Client: Which surface of the IS66 family insertion sequence element accessory protein TnpB does this antibody Fv cover?

Consultant: Mostly loops rich in charged residues, with neighbouring strands and helices. All structures and outcomes here are computed, with no experimental confirmation.

Client: I number sequentially along each chain, calling the binder's chains HC and LC.

The target is: MLSPTAHVQIYIAVDAVDMRKGFDGLAAVVRQQLRREPMSGELFVFLNRHRDRVKILYWDRSGWVIFYKRLERGSFKLPARPEPGQRALQLDAAELALLLEGIDLADAKRRPRWVPGSRRGALDPRANA

The starting binder is: VH: EVQLQQSGPVLVKPGASVKISCKASGYTSTDDHMHWVRQSNGKSLEWIGRIYLGDGETSYKHNFKDKASLTVDKSSSTAYMELHSLTSEDSAVYYCARPAGLYWGQGTTLTVSS VL: QAVVTQESALTTSPGETVTLTCRSSTGAITDLNNLNWVQEKPDHLFTGLIAGVIDRLPGVPARFSGSLIGDKAALTITGAQTEDEAIYFCALSHRRAWVFGGGTKLTVL

Predicted starting complex, target first:
């Protein structure tokens, strides 16, 4: 559903936010902590502390939009380790798509596929770890 | 204060490989990266890649993915860059640099000549 | 994809105030972009000056300051000295990479 163009700037906040924050609360984080304009049309990505929930705030010319997703298994991961002083990390559209599916952006690897009715548990490296 | 000491100048023939070291001294955190940069004679700086000092995770500029290999030895606080299949176009001064504090090594001059 | 643009050369005199600028093709520079200034002196001596657009590093003379002017980052030398003759690079942290400007050669006559 969310499919930004190649030229839209996408930022993921390094610090977790409380998912009870709504439009105004997240816009305040963008202005105060990320020092950016939340009405710019840029996408601002936020994770909760447990990294199982994501909100994306953006302005679509007529109003605020929040995209909200909860992973039922696993966690969202920052696309890279932040360096000292970074408040947000930049993503392109392909990286955002991989993030939203719970794929590790650093390696761009898919999670091992589980197949019902096979002996996959014995052959799956993650199941034996 | 952090100091970054690089290995000395290198003269090699085309096709060779070389390994440049960058030893950190002073108080340093492994929760940081080491960046590698080169400057060809009379040209701007060119970013090569970086390595996370904690676990060795690397990222490279696309045109250096097959040219450079970055490693780190935490026990000696030394980062390494190996350069492969060298040509005269790789002749440059190579630097390690640390984001925290913007510390730079003194540079390693690489000359690739027949 | 980012392109970082600087003046190629500037000339000033001792005691004068000079301002170097740095512009990014990806949009206005903010603290979020983590733009840094480094100085290159003869014999390839690189010294960090300013981190995060505005933060002067320890040991850097107070005459050096970083700021934003409009949509650009700026390095201002207030009361330039002859030893400030150098090449000045800005570096933008963009994703995992550093993107350097072409450098500004500052001449102090």
């Amino acid at each position: 559903m969310l499919s930004p163009t190649a030229h839209v700037q996408i930022y993921i906040a390094v610090d977790a936010v409380d998912m009870r924050k709504g439009f105004d609360g997240l816009a305040a984080v963008v202005r105060q902590q990320l020092r950016r304009e939340p009405m710019s049309g840029e996408l601002f990505v936020f994770l909760n502390r447990h990294r199982d929930r994501v909100k994306i705030l953006y302005w679509d010319r007529s109003g605020w939009v929040i995209f909200y997703k909860r992973l039922e298994r696993g966690s969202f991961k920052l696309p890279a380790r932040p360096e000292p002083g970074q408040r947000a990390l930049q993503l392109d559209a392909a990286e955002l798509a991989l993030l939203l599916e719970g794929i590790d952006l650093a390696d761009a690897k898919r999670r091992p596929r589980w197949v019902p009715g096979s002996r996959r548990g014995a052959l799956d490296p993650r199941a034996n770890a | 204060e952090v100091q970054l000491q690089q290995s000395g100048p290198v003269l090699v023939k085309p096709g060779a490989s070389v390994k440049i070291s960058c030893k950190a001294s002073g108080y340093t955190s492994t929760d940081d990266h080491m960046h590698w940069v080169r400057q060809s004679n009379g040209k701007s700086l060119e970013w090569i890649g970086r390595i996370y000092l904690g676990d060795g995770e690397t990222s490279y500029k696309h045109n250096f993915k097959d040219k450079a290999s970055l490693t780190v030895d935490k026990s000696s606080s030394t980062a390494y860059m190996e350069l492969h299949s060298l040509t005269s176009e790789d002749s440059a001064v190579y630097y390690c640099a640390r984001p925290a504090g913007l510390y730079w090594g003194q540079g390693t001059t690489l000359t690739v000549s027949s | 994809q980012a392109v970082v643009t600087q003046e190629s050369a500037l000339t000033t005199s001792p005691g004068e105030t000079v301002t170097l600028t740095c512009r990014s093709s990806t949009g206005a520079i903010t603290d979020l972009n983590n733009l840094n200034w480094v100085q290159e002196k003869p014999d390839h001596l690189f010294t960090g000056l300013i981190a995060g657009v505005i933060d002067r590093l320890p040991g850097v003379p107070a005459r050096f300051s970083g700021s934003l002017i409009g949509d650009k980052a700026a390095l201002t030398i207030t009361g330039a000295q002859t030893e400030d003759e150098a090449i000045y690079f800005c570096a933008l942290s963009h994703r995992r990479a550093w993107v350097f400007g072409g450098g500004t050669k500052l001449t102090v006559l």

HC Asp32 rests against target Pro84. If we introduced D32N, should we expect improvement?

Consultant: No, expect a decline. The variant has no reliable pose, so contacts cannot explain why.

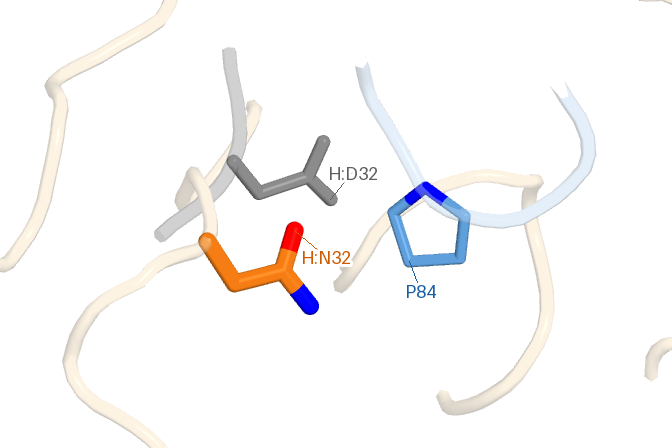
HC D32N near target Pro84, with the old side chain gray, the new one orange and target residues blue. Only one of the repeated predictions is pictured each time, with dashes for its possible hydrogen bonds; the text follows the consensus of the predictions, so the two can differ.

Client: HC His33 touches target Arg81 and hydrogen-bonds to Glu83. How would you describe the impact of H33D?

Consultant: Negative, the prediction says, and again the pose is uncertain. Aspartate may repel target Glu83.

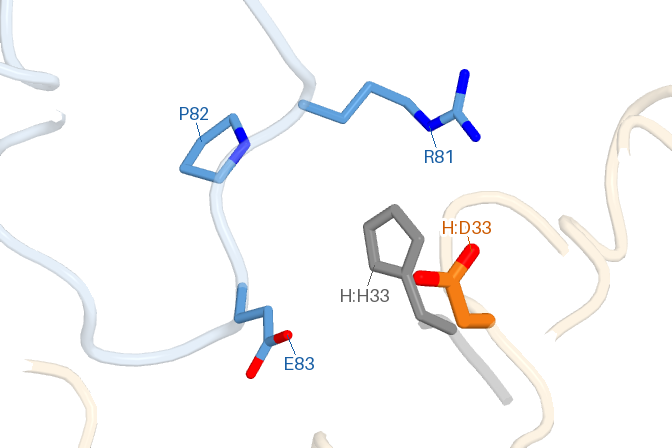
HC H33D with target Arg81, Pro82 and Glu83.

Client: LC Asp31 forms salt bridges with target Arg35 and Arg87, and LC Arg95 with target Asp92 and Glu95. Should LC D31E/R95Y go into affinity maturation?

Consultant: Yes; it is predicted to boost binding and becomes the reference, our best so far. LC Glu31 keeps its bridges, while LC Tyr95 lies along target Gln90, Leu91 and Asp92, its backbone bonding to Gln90. That packing may outweigh the lost charge pairing, though neither mutation is isolated.

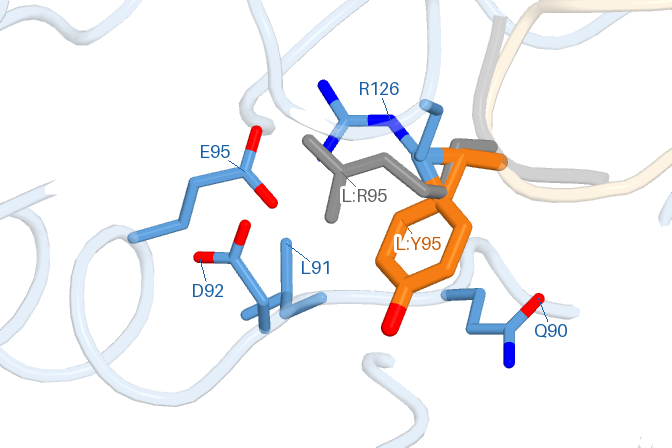
LC R95Y with target Gln90, Leu91, Asp92 and Glu95, the old binder overlaid on the new pose.

Client: HC Pro99 sits against target Glu83. Should we expect P99N to help?

Consultant: No, expect no meaningful change; the reference stays. HC Asn99 makes no lasting contact and the pose moves. A new hydrogen bond from HC Arg50 to the target's Arg81 backbone may offset losing LC Glu31's bridge to target Arg87.

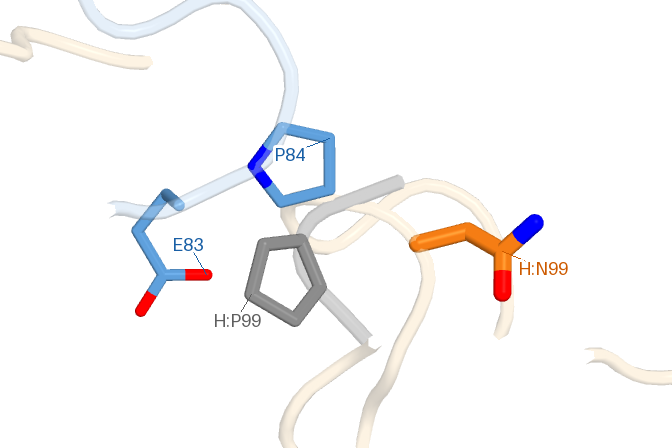
HC P99N with target Glu83 and Pro84.

Client: HC Tyr52 meets target Arg81, and LC Tyr95 target Gln90 through Asp92. What is the impact of HC Y52N/LC Y95F?

Consultant: Most likely negative in the model. Both replacements keep those contacts, but LC Asn34 leaves target Gln86 and HC Asp32 nears the like-charged target Glu83. The cause remains unclear.

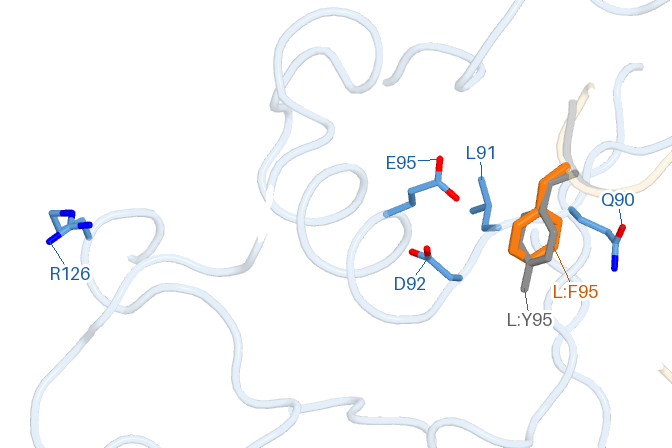
LC Y95F with target Gln90, Leu91, Asp92 and Glu95.

Client: LC Ala28 has no stable contact, and LC Glu31 bridges target Arg35 and Arg87. Should LC A28N/E31L go forward?

Consultant: Yes; predicted binding improves, making this the reference. The LC Asn28 backbone bonds to target Arg36, and LC Leu31 nestles against target Leu34, Arg35 and Arg87. LC residues 30 to 32 now hydrogen-bond to the target's Leu34 backbone. A closer-fitting loop apparently outweighs the salt bridges.

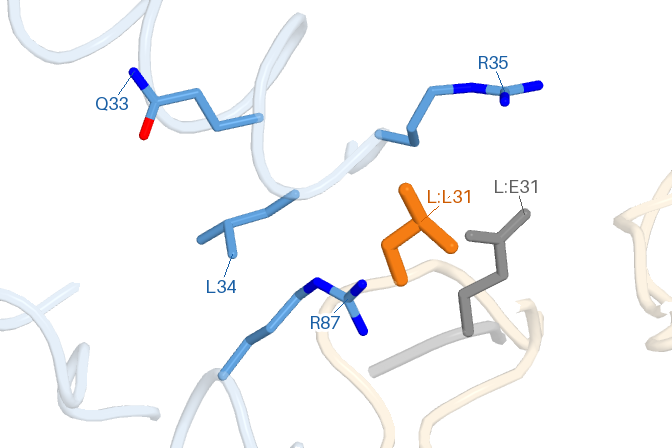
LC E31L with target Gln33, Leu34, Arg35 and Arg87.

Client: LC Ser93 only grazes target Gln90. Would S93I improve the binder?

Consultant: No, expect a decline. Isoleucine merely brushes target Glu83, Gln86 and Gln90, and LC Leu31 loses its backbone bond to target Leu34. The added bulk may disturb that neighbouring loop.

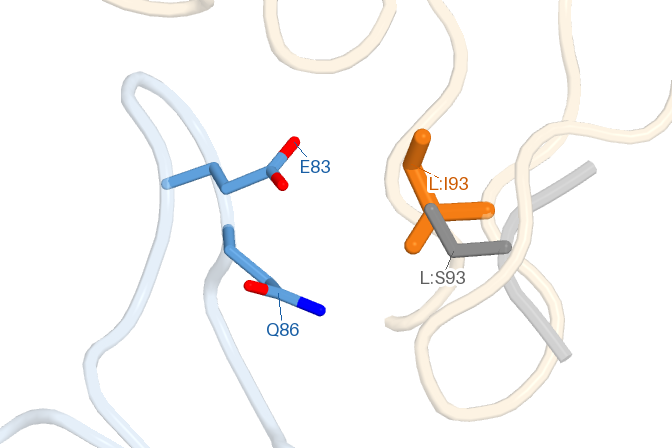
LC S93I with target Glu83 and Gln86.

Client: LC Thr30 hydrogen-bonds to target Leu34 and Arg36. LC Leu32 sits among target Tyr11, Leu34, Arg36, Phe44 and Ala88. How would you describe LC T30V/L32Q?

Consultant: Negative, by prediction. The pose moves, LC Val30 only skims target Arg35, and LC Gln32 reaches just Leu34 and Arg35. Valine lacks the bonding hydroxyl and glutamine is polar for that largely hydrophobic pocket, so either could be responsible.

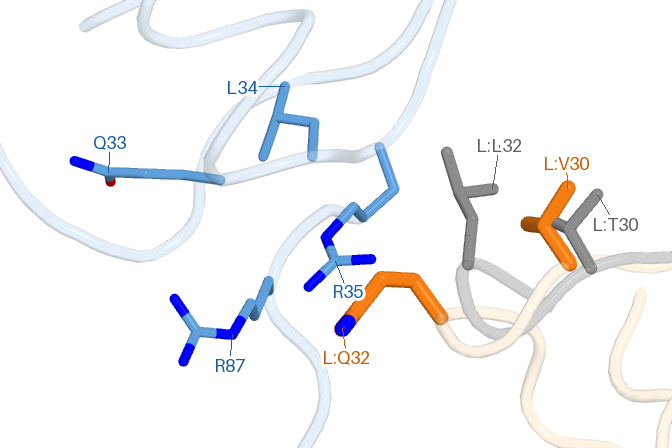
LC T30V/L32Q with target Gln33, Leu34, Arg35 and Arg87, the old binder overlaid on the new pose.

Client: HC Pro99 touches target Glu83, and LC Leu31 pairs backbones with target Leu34. Does HC P99R/LC L31P belong in the maturation round?

Consultant: No; it is predicted to undermine binding. HC Arg99 reaches target Pro84, but the pose changes, LC Pro31 disengages, and LC Asn28 and Thr30 lose hydrogen bonds. Proline has no backbone NH and restricts the loop, which may spoil the fit.

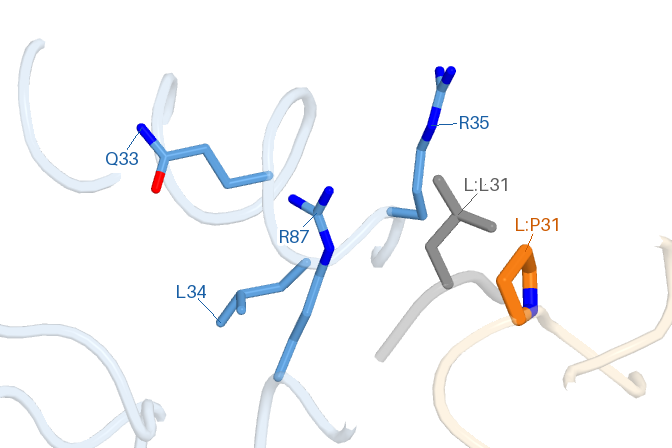
LC L31P with target Gln33, Leu34, Arg35 and Arg87.

Client: LC Leu32 occupies the pocket by target Tyr11, and HC Pro99 still meets target Glu83. Should we expect improvement from HC P99R/LC L32F?

Consultant: Yes, improvement is expected, and this becomes the reference. LC Phe32 keeps the pocket contacts and adds target Val30, while HC Arg99 hardly reaches target Pro84. Elsewhere, LC Ile54 meets target Arg87 and LC Arg96 bonds to the target's Gln90 backbone, although LC Thr30 loses its bond to target Leu34. Credit cannot be divided between the mutations.

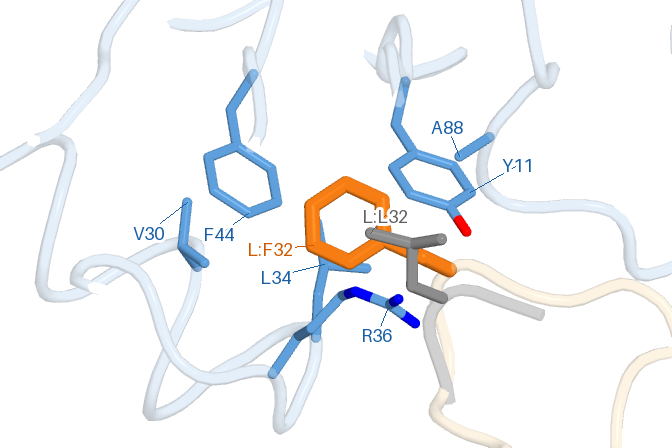
LC L32F with target Tyr11, Val30, Leu34, Arg36, Phe44 and Ala88.

Client: HC Asp55 lightly contacts target Arg81. LC Arg96 bonds to target Gln90 and bridges Glu95. What impact would HC D55V/LC R96Y have?

Consultant: Strongly negative in the prediction, with no dependable pose. Each mutation removes a charge complementary to the nearby target surface, which may contribute.

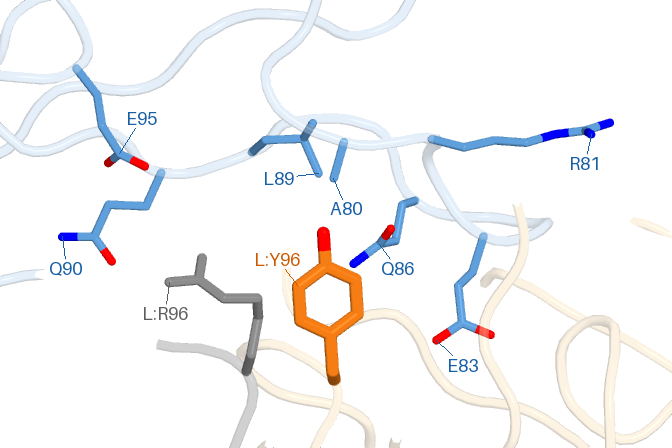
LC R96Y with nearby target residues including Ala80, Gln90 and Glu95.

Client: LC Thr30 lies against target Arg35 and bonds to Arg36, while LC His94 grazes target Gln90. Should we take LC T30D/H94M forward?

Consultant: No; predicted binding falls sharply and the pose is unresolved. Aspartate looks suited to those arginines, but fit may matter more than charge. The methionine could also be responsible.

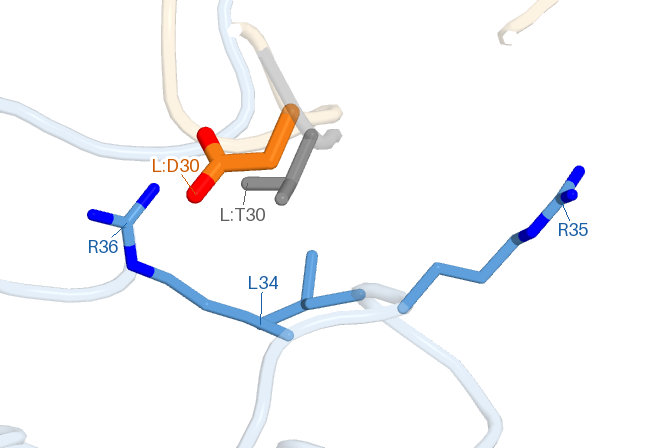
LC T30D with target Leu34, Arg35 and Arg36, the variant overlaid on the earlier pose.

Client: LC Leu31 contacts target Leu34 and Arg35, and LC Tyr95 covers target Gln90 through Asp92. Would LC L31T/Y95T improve things?

Consultant: No, expect a large decline. The binder repositions, with LC Thr31 bonding to the target's Arg35 backbone and LC Thr95 to that of Gln90, beside Pro79. These smaller side chains probably cannot replace the lost packing.

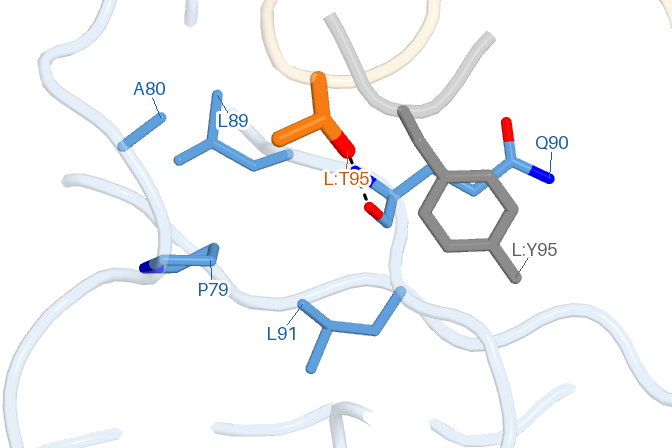
LC Y95T with target Pro79, Ala80, Gln90 and Leu91, the old binder overlaid on the new pose.

Client: LC Phe32 touches target Tyr11, Val30, Leu34, Arg36, Phe44 and Ala88. How would you describe F32V?

Consultant: Positive, the model suggests, so it becomes the reference. Valine retains only target Tyr11, Leu34 and Arg36, while LC Leu31 regains target Arg87. A compact hydrophobic residue may let the loop settle better, even with the pocket less full.

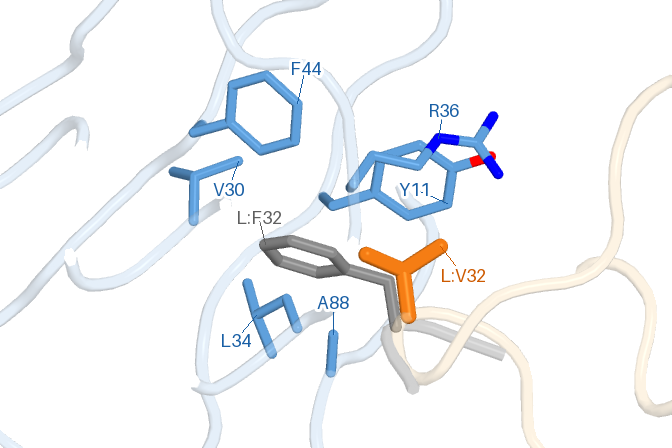
LC F32V with target Tyr11, Val30, Leu34, Arg36, Phe44 and Ala88.

Client: LC Arg96 touches target Ala80, bonds to the Gln90 backbone and bridges Glu95. Should R96H go into maturation?

Consultant: Optional; predicted binding is about the same, and the reference keeps arginine. Histidine hydrogen-bonds to both target Gln90 and Glu95, suggesting a full positive charge is dispensable.

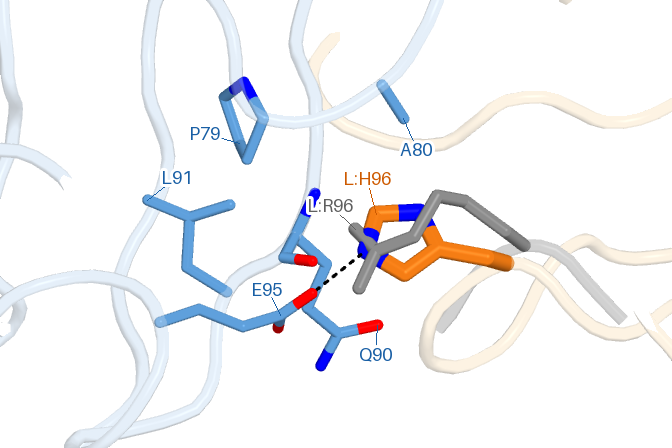
LC R96H with target Pro79, Ala80, Gln90, Leu91 and Glu95.

Client: LC Thr30 hydrogen-bonds to target Leu34 and Arg36, and LC His94 skims target Gln90. Should we expect gains from LC T30R/H94Y?

Consultant: No, expect a steep decline. LC Arg30 bonds to the target's Arg35 backbone instead, LC Tyr94 stays peripheral, and LC Leu31 loses target Arg87. Losing threonine's bonds and adding positive charge beside arginines may both hurt, though neither mutation is isolated.

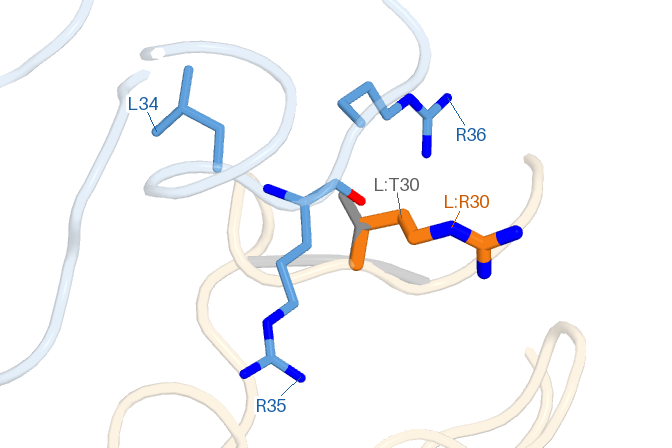
LC T30R with target Leu34, Arg35 and Arg36.

Client: Which design is best overall?

Consultant: The one carrying HC P99R and LC A28N/D31L/L32V/R95Y, predicted to bind far better than the start, with a confidently modelled interface.

Its sequence is: VH: EVQLQQSGPVLVKPGASVKISCKASGYTSTDDHMHWVRQSNGKSLEWIGRIYLGDGETSYKHNFKDKASLTVDKSSSTAYMELHSLTSEDSAVYYCARRAGLYWGQGTTLTVSS VL: QAVVTQESALTTSPGETVTLTCRSSTGNITLVNNLNWVQEKPDHLFTGLIAGVIDRLPGVPARFSGSLIGDKAALTITGAQTEDEAIYFCALSHYRAWVFGGGTKLTVL

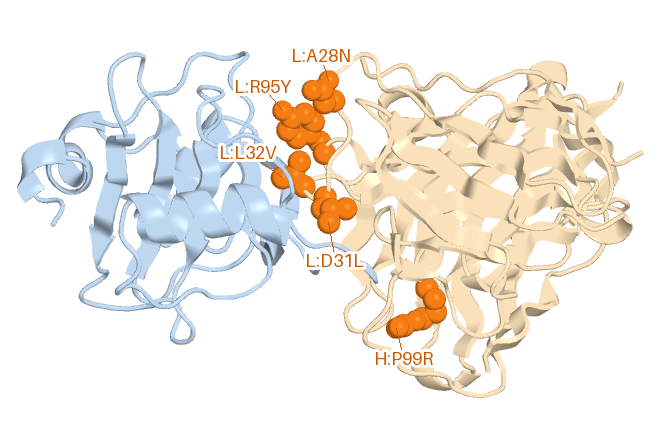
The whole final complex, with the target pale blue, the binder pale orange and side chains differing from the start as orange spheres.

Client: So what does this target want?

Consultant: The predictions favor a close-fitting LC loop against target Leu34, Arg35 and Arg36: asparagine at 28, threonine at 30, leucine at 31 and a hydrophobic residue at 32, where valine beats phenylalanine. They favor LC Tyr95 along target Gln90 through Asp92, and a hydrogen-bond donor, arginine or histidine, at LC 96 for target Glu95. On the HC, His33, His35 and Arg50 hold target Glu83, while Tyr52, Asp55 and Glu57 surround target Arg81.

They argue against asparagine at HC 32, aspartate at HC 33 and isoleucine at LC 93. With less certainty, because these mutations come in pairs, avoid replacing LC Thr30, putting proline or threonine at LC 31, making LC 32 polar or shrinking LC Tyr95.